# Minibinder variants against a transposase IS200-like protein

The starting design was a 65-residue minibinder that laid its first and third helices against a largely helical face of its target, a transposase IS200-like domain-containing protein from Bacteroidota.

Target sequence: MNGTRDFIYIHALWAIKDDQSLLPLSIRKVLFTFIQKEAVANGIQLLAINGPADHVHCLFKLMPFQHVSGIVKQLKETTAEWLNNNKLLQHPFEWDEAFAVYSVSPTTIDKATDYIVKQEQYHATKTLAQELEAFDKMNAHL

Starting binder sequence: SIIASIIKILLDILKTFGPPAAPLMARVEELAKNLDDQEMLLRLVDDMYDYGSREFEEAMRRNNQ

Modelled complex:
């Protein structure tokens, strides 16, 4: 074999702690641009990021030596600090401590990307709780 | 104001992109003259995200050669 082959893709999801941390559209768009810049700076191969006012979806390629929880916690900590330091919201910003991570097959990356890009459309009629329930059902037989 | 704070943040991000981002810099300066134009703000932020995505892909190509 000529070189290491690494094709591990992670779909991560994390939510705000409560309604004091809701992200207006303009603010979350700037946040996503900031996250993209931070991902480059920290060697995180970000493929997609989006979300409605109350949670974030992130798709990234995982290197074999990286820790999934370490990446998610680093992004959550850095973004909360950034939001608070720039005083973009009326109240101190906090993410919920929990997060979800799902493996993504290399053959379904385009579907996962499309799903993430269309989060505003999806949540026009669906809550975060309904989304998590759908993911739970999808993974129950595994 | 929140929009003034966003403009400052956008300028700071664009400085990290360097001279090729000059057209985006001009658009941020135009937004600063018309702080009520939320449609311009949202379009500008989307274009900045797309620009950053292209820069990231180029950087990854150079490193992964």
């Amino acid at each position: 074999m000529n070189g290491t082959r690494d094709f591990i893709y992670i779909h991560a999801l994390w939510a705000i702690k409560d309604d004091q941390s809701l992200l207006p559209l303009s603010i979350r768009k700037v946040l996503f641009t900031f996250i993209q810049k931070e991902a480059v700076a920290n060697g995180i191969q970000l493929l997609a990021i989006n979300g409605p006012a109350d949670h974030v979806h992130c798709l990234f390629k995982l290197m074999p030596f990286q820790h999934v929880s370490g990446i998610v916690k680093q992004l959550k900590e850095t973004t909360a600090e950034w939001l608070n330091n720039n005083k973009l919201l009326q109240h101190p910003f906090e993410w919920d401590e929990a997060f979800a991570v799902y493996s993504v097959s290399p053959t379904t990356i385009d579907k996962a990307t499309d799903y993430i890009v269309k989060q505003e459309q999806y949540h026009a009629t669906k809550t975060l709780a309904q989304e998590l329930e759908a993911f739970d059902k999808m993974n129950a037989h595994l | 104001s929140i929009i003034a704070s966003i403009i400052k943040i956008l300028l700071d991000i664009l400085k990290t992109f360097g001279p090729p981002a000059a057209p985006l810099m001009a658009r941020v300066e135009e937004l600063a003259k018309n702080l009520d134009d939320q449609e311009m703000l949202l379009r500008l932020v989307d274009d900045m995200y797309d620009y950053g995505s292209r820069e990231f892909e180029e950087a990854m190509r150079r490193n992964n050669q």

Binder helix 1 rested on target Val30, Thr33 and Lys37 and reached the patch around Trp82. Binder helix 3 ran from target Leu25 past Lys29 and Gln36 to Gln45.

All structures and changes in binding were predicted by computation, and none was checked by measurement. Each variant was compared with the template, meaning the best design up to that point.

## 1. Y49T

Binder Tyr49, in helix 3, lay against target Phe32, Gln36 and Ile49, with a backbone hydrogen bond to Gln36. Computed binding went down with threonine, and the mutation was dropped. The variant could not be placed reliably, but threonine was probably too short to fill the ring's space.

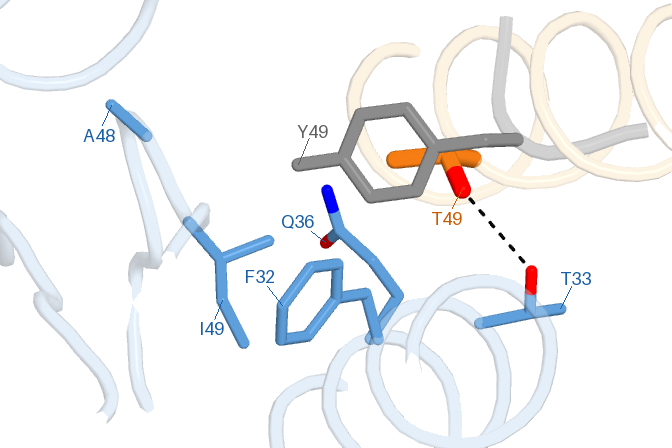
Y49T beside target Phe32, Gln36 and Ile49, with the old side chain in gray, the new one in orange and target residues in blue. In every panel, a dashed line is a polar contact in that particular model; only those that persist from model to model count as bonds in the text.

## 2. F56A

Further along helix 3, binder Phe56 leaned on target Val40 and Gln45. The alanine variant came out ahead in the prediction and became the template. Ala56 had no persistent target contact, while binder Tyr49 gained a hydrogen bond to the backbone of target Ile49. Removing the bulky ring may have let the helix settle better.

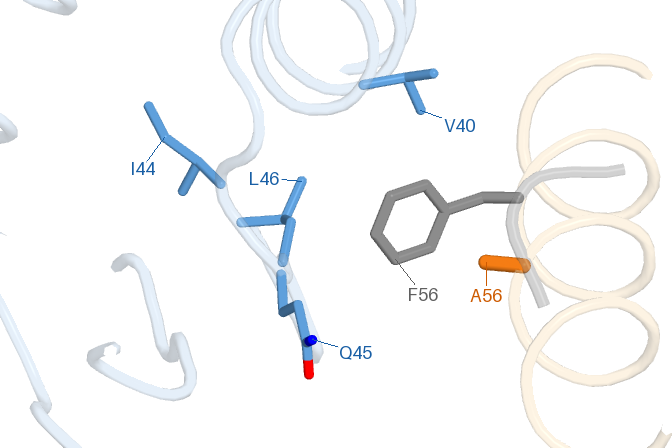
F56A with target Val40, Gln45 and Leu46.

## 3. L10P and Y49F

Binder Leu10, in helix 1, touched target Val30, while binder Tyr49 contacted and hydrogen-bonded to target Gln36 and Ile49. The pair was predicted to impair binding severely and was discarded. No trustworthy pose emerged. Proline can disrupt a helix and phenylalanine lacks tyrosine's hydroxyl, so either or both could have been responsible.

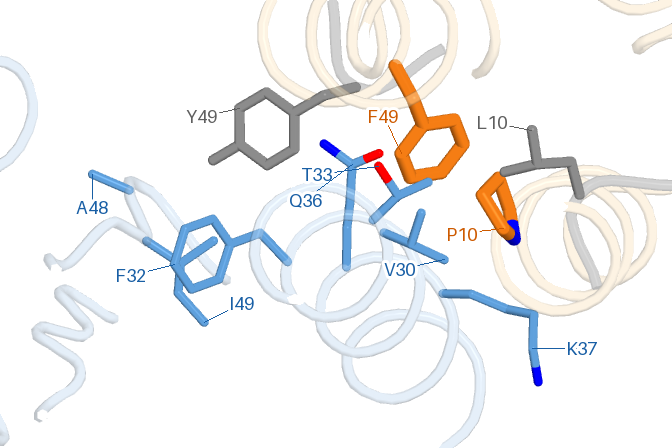
L10P and Y49F laid onto the earlier design's pose, with target Val30, Gln36 and Ile49.

## 4. L41R

Binder Leu41, in helix 3, only grazed target Ser26. With arginine, computed binding fell sharply, so leucine stayed. The variant's position on the target was uncertain, and so slight a contact does not explain the loss. Leucine may have supported the binder's own hydrophobic packing, which a charge would disturb.

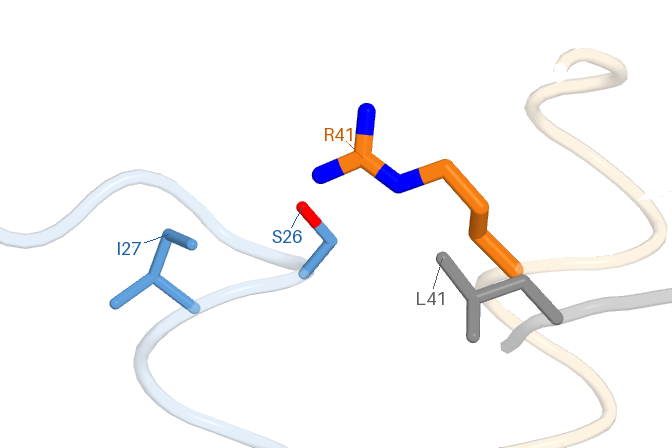
L41R laid onto the earlier design's pose, near target Ser26 and Ile27.

## 5. L10M

This mutation replaced binder Leu10, which sat against target Val30. Computed binding went up greatly, and the variant became the template. Met10 itself only brushed Val30. However, binder Phe17 gained contact with target Thr33 and Lys37 as binder Ile13 lost it, and binder Tyr49 added a backbone hydrogen bond to target Thr33. The flexible, unbranched methionine probably helped by letting its neighbours repack.

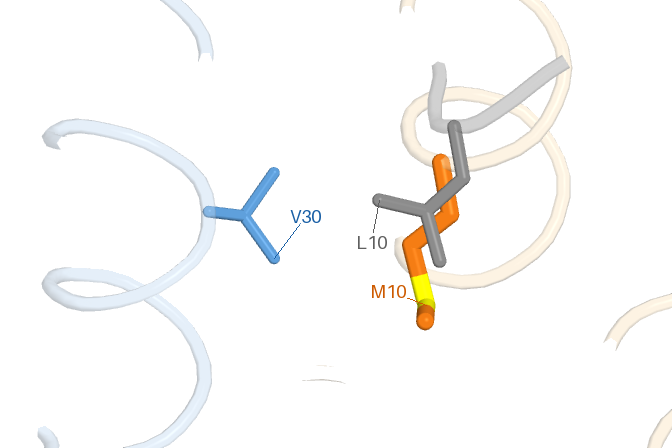
L10M next to target Val30.

## 6. D46W

Binder Asp46, in helix 3, formed a salt bridge with target Lys29. The tryptophan variant came out behind in the prediction and was set aside. Trp46 lay against Lys29 and binder Met48 reached target Val30, but binder Tyr49 lost its backbone hydrogen bond to target Gln36 and its packing against target Ile49. The added bulk apparently could not make up for these and the charge pair.

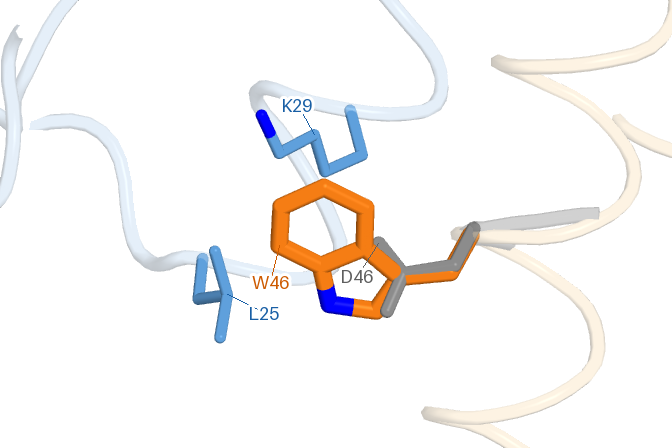
D46W with target Leu25 and Lys29.

## 7. S53R

Binder Ser53, in helix 3, made backbone and side-chain hydrogen bonds with target Gln36. Arginine left computed binding about level and was not adopted. Only the backbone bond remained, suggesting that the serine hydroxyl contributed little.

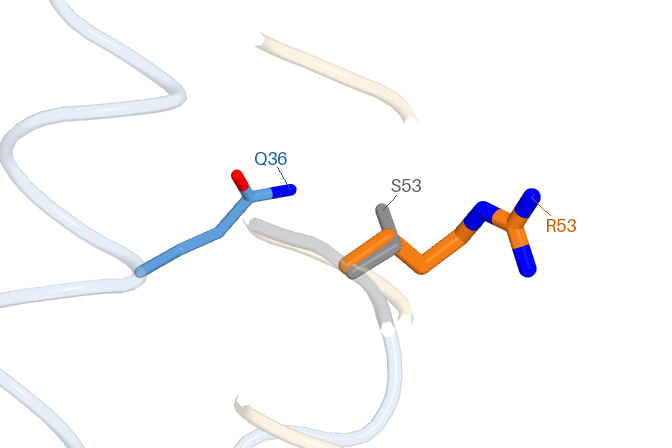
S53R beside target Gln36.

## 8. I13E and Y49H

Binder Ile13, in helix 1, touched target Phe34. Binder Tyr49 nestled among target Phe32, Gln36 and Ile49, with hydrogen bonds to Thr33, Gln36 and Ile49. The double variant came out far behind in the prediction, and the template stood. It had no dependable pose. A charge in a nonpolar site and a smaller, more polar ring were both plausible causes, and their effects could not be separated.

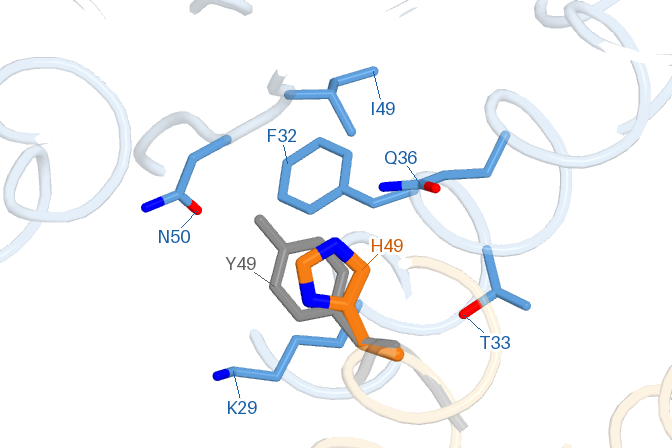
Y49H among target Phe32, Thr33, Gln36 and Ile49.

## 9. I6L and T16G

In helix 1, binder Ile6 skimmed target Ser26, Ile27, Val30 and Leu88, and binder Thr16 rested on target Lys37. Together the mutations were predicted to improve binding, and both entered the template.

Leu6 sat firmly on target Val30, whereas Gly16 hardly reached Lys37. Binder Ile2 moved from target Leu88 to Ile27, and binder Met10 and Ile13 engaged target Val30 and Thr33, respectively. Binder Phe17 lost target Thr33, and binder Leu42 lost target Ser26. A closer fit around Val30 may explain the gain, though neither mutation was tested alone.

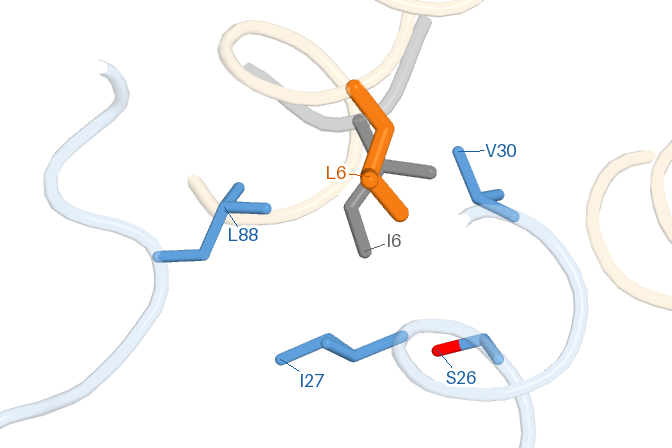
I6L with target Ser26, Ile27, Val30 and Leu88.

## 10. A56V

Binder Ala56 now made glancing contact with target Val40 and Leu46. Valine made no real difference to predicted binding, so alanine remained. Val56 pressed against target Gln36, Val40 and Leu46, but binder Tyr49 lost contact with target Lys29, and binder Asn64 lost its hydrogen bond to target Lys61. The gains and losses may have cancelled.

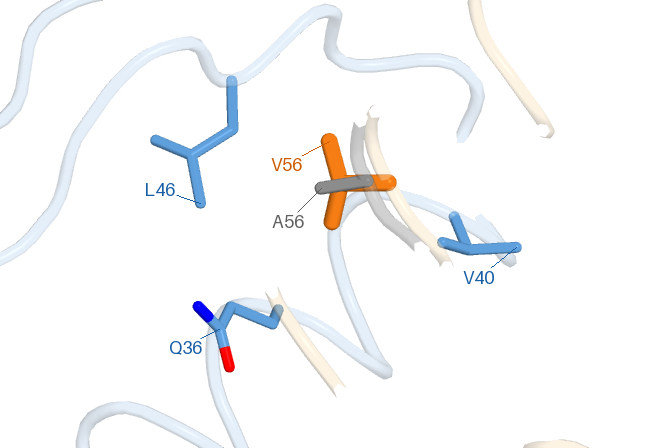
A56V near target Gln36, Val40 and Leu46.

## 11. I13D

Binder Ile13 lay across target Thr33 and Phe34. Computed binding dropped steeply with aspartate, which was rejected. Asp13 formed a salt bridge with target Lys37, and the pose shifted. Binder Phe17 lost target Gln36 and Lys37, while binder Ile2 left target Ile27 for Leu88, Leu89 and Gln90. The new charge pair seemingly could not replace the nonpolar contact that had positioned helix 1.

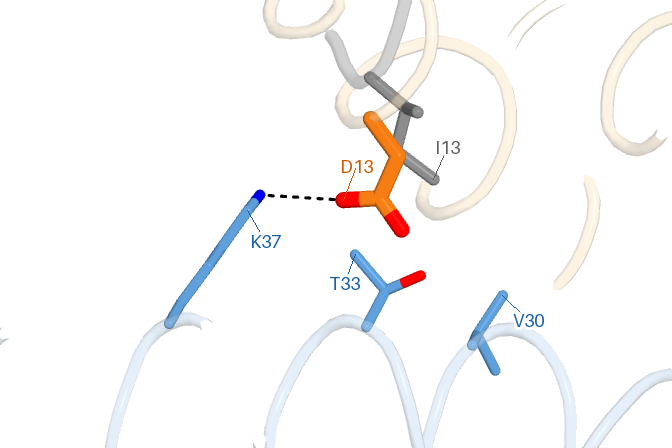
I13D with target Val30, Thr33 and Lys37, with the old binder laid onto the new pose.

## 12. S53D and A56N

Binder Ser53 hydrogen-bonded to target Gln36, and binder Ala56 lightly touched target Val40 and Leu46. The variant finished roughly even in the prediction, and neither mutation was kept. Asp53 only brushed target Gln36 and Leu47, while Asn56 bonded to the Gln36 backbone and met Leu46. Binder Ile2, Leu6 and Tyr49 lost contact with target Ile27, Val30 and Lys29, respectively. The asparagine's new contacts perhaps offset the losses.

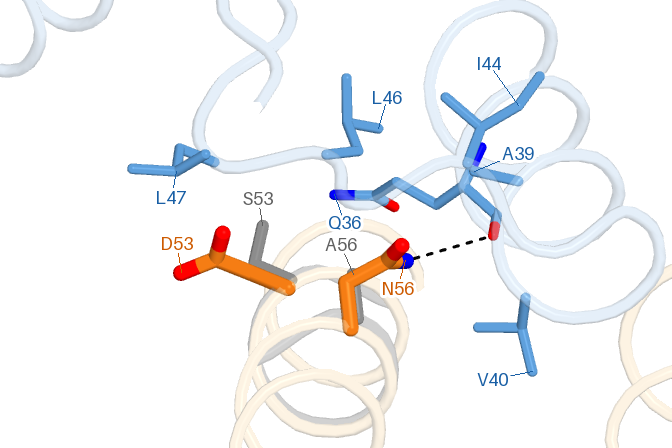
S53D and A56N with target Gln36, Val40, Leu46 and Leu47.

## 13. I9P

Binder Ile9, in helix 1, contacted target Trp82, Asn86 and Leu88. Computed binding went up with proline, and this variant became the template. Pro9 kept the contacts with Trp82 and Asn86, and binder Leu6 took over target Leu88. Proline usually strains a helix, but here its compact ring may have made room for that leucine.

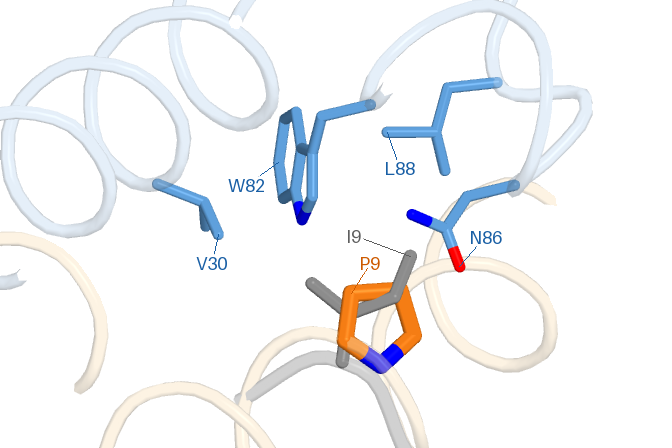
I9P beside target Trp82, Asn86 and Leu88.

## 14. N64M

Near the end of helix 3, binder Asn64 hydrogen-bonded to target Lys61. Predicted binding was essentially unchanged with methionine, and the template was retained. Met64 found no lasting partner on the target, so this peripheral bond was probably dispensable.

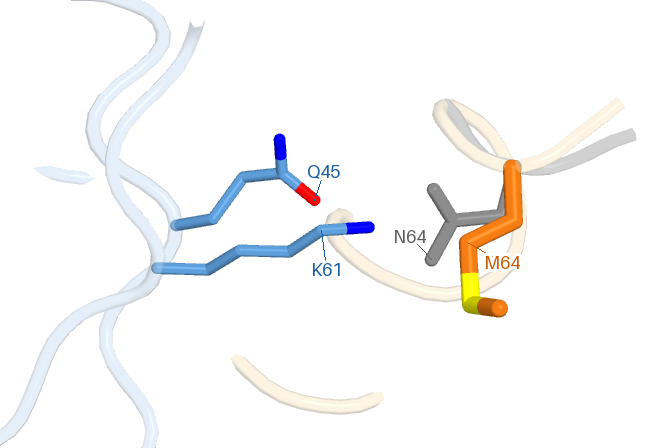
N64M with target Gln45 and Lys61.

## 15. M48S

Binder Met48, in helix 3, rested against target Thr33. Serine was predicted to impair binding greatly and was not taken forward. Ser48 scarcely reached target Thr33 and Gln36, and binder Leu41 lost target Ser26, although binder Leu6 gained target Ile27 and binder Ile13 gained target Lys37 and Trp82. The small polar side chain likely left a gap in the middle of the interface.

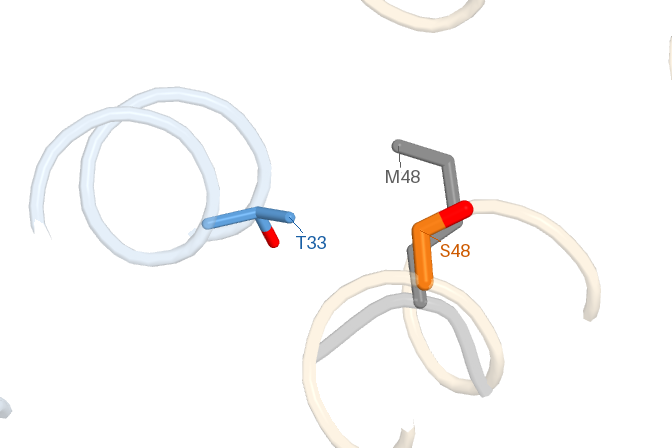
M48S next to target Thr33.

## 16. S53K

Lysine replaced binder Ser53, the hydrogen-bond partner of target Gln36. Computed binding held about steady, and serine stayed in the template. Lys53 made only faint contact with Gln36, which suggested that even the backbone bond here was not essential.

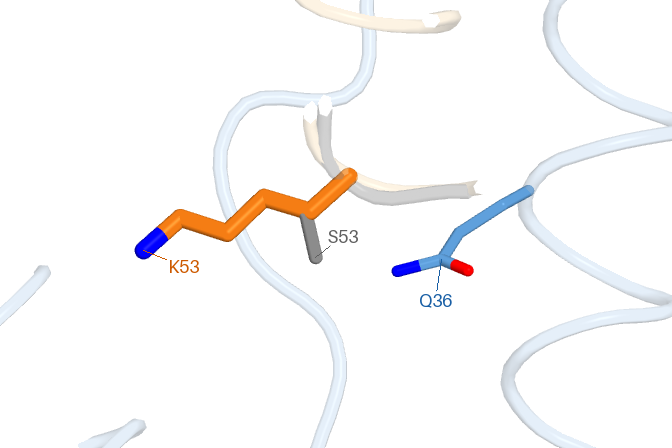
S53K near target Gln36.

## 17. F17Y

Binder Phe17, in helix 1, covered target Thr33, Gln36 and Lys37. The tyrosine variant came out about level in the prediction and was not adopted. Tyr17 retained only Lys37. Binder Ile13 shifted from target Thr33 to Lys37, binder Leu6 reached target Ile27, and binder Asn64 gained a hydrogen bond to target Gln45. Small adjustments apparently absorbed the added hydroxyl.

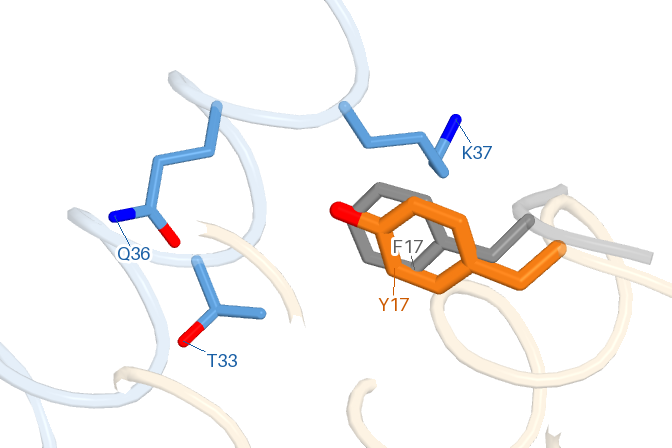
F17Y with target Thr33, Gln36 and Lys37.

## 18. I13V

Binder Ile13 sat on target Thr33 and Phe34. Shortening it to valine had little effect on computed binding, so the template stood. Val13 kept both contacts, and binder Tyr49 regained its packing against target Ile49. Unlike aspartate, valine preserved the branched, nonpolar character that this site seemed to need.

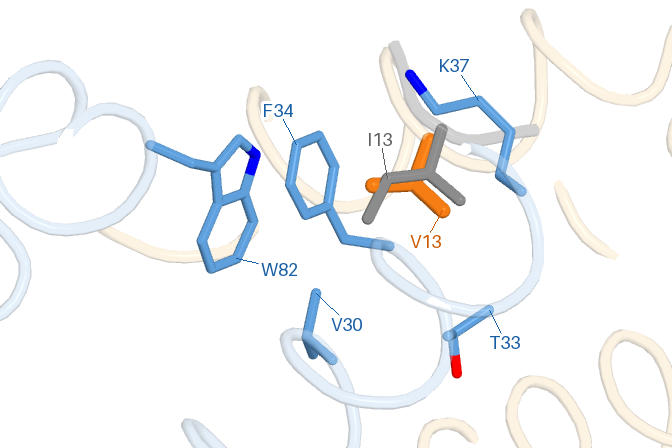
I13V among target Val30, Thr33, Phe34 and Trp82.

## The final design and what the target wants

The best design was variant 13, which carried I6L, I9P, L10M, T16G and F56A. It came out far ahead of the start in the prediction, with a confidently modelled interface.

Final binder sequence: SIIASLIKPMLDILKGFGPPAAPLMARVEELAKNLDDQEMLLRLVDDMYDYGSREAEEAMRRNNQ

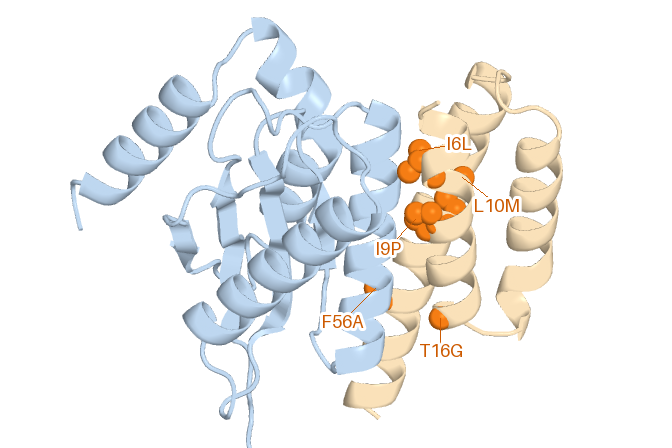
The final complex, with the target in pale blue, the binder in pale orange and side chains that differ from the start as orange spheres.

The predictions favor a nonpolar binder surface along target Val30, Thr33 and Phe34. On binder helix 1, this means methionine at position 10, isoleucine or valine at 13, and phenylalanine or tyrosine at 17. Proline at 9 suits the patch around target Trp82, while binder Leu6 and Gly16 are supported only as a pair.

On binder helix 3, they favor leucine at 41, aspartate at 46 to pair with target Lys29, and a long nonpolar side chain such as methionine at 48. Tyrosine at 49 supplies both packing and hydrogen bonding. Position 56 does better with a small side chain than with phenylalanine, whereas 53 and 64 tolerated every replacement tried.

The predictions argue against an acidic residue at binder position 13, arginine at 41, tryptophan at 46, and small polar residues at 48 or 49. Proline at 10 and phenylalanine or histidine at 49 also warrant caution, although they appeared only in double variants.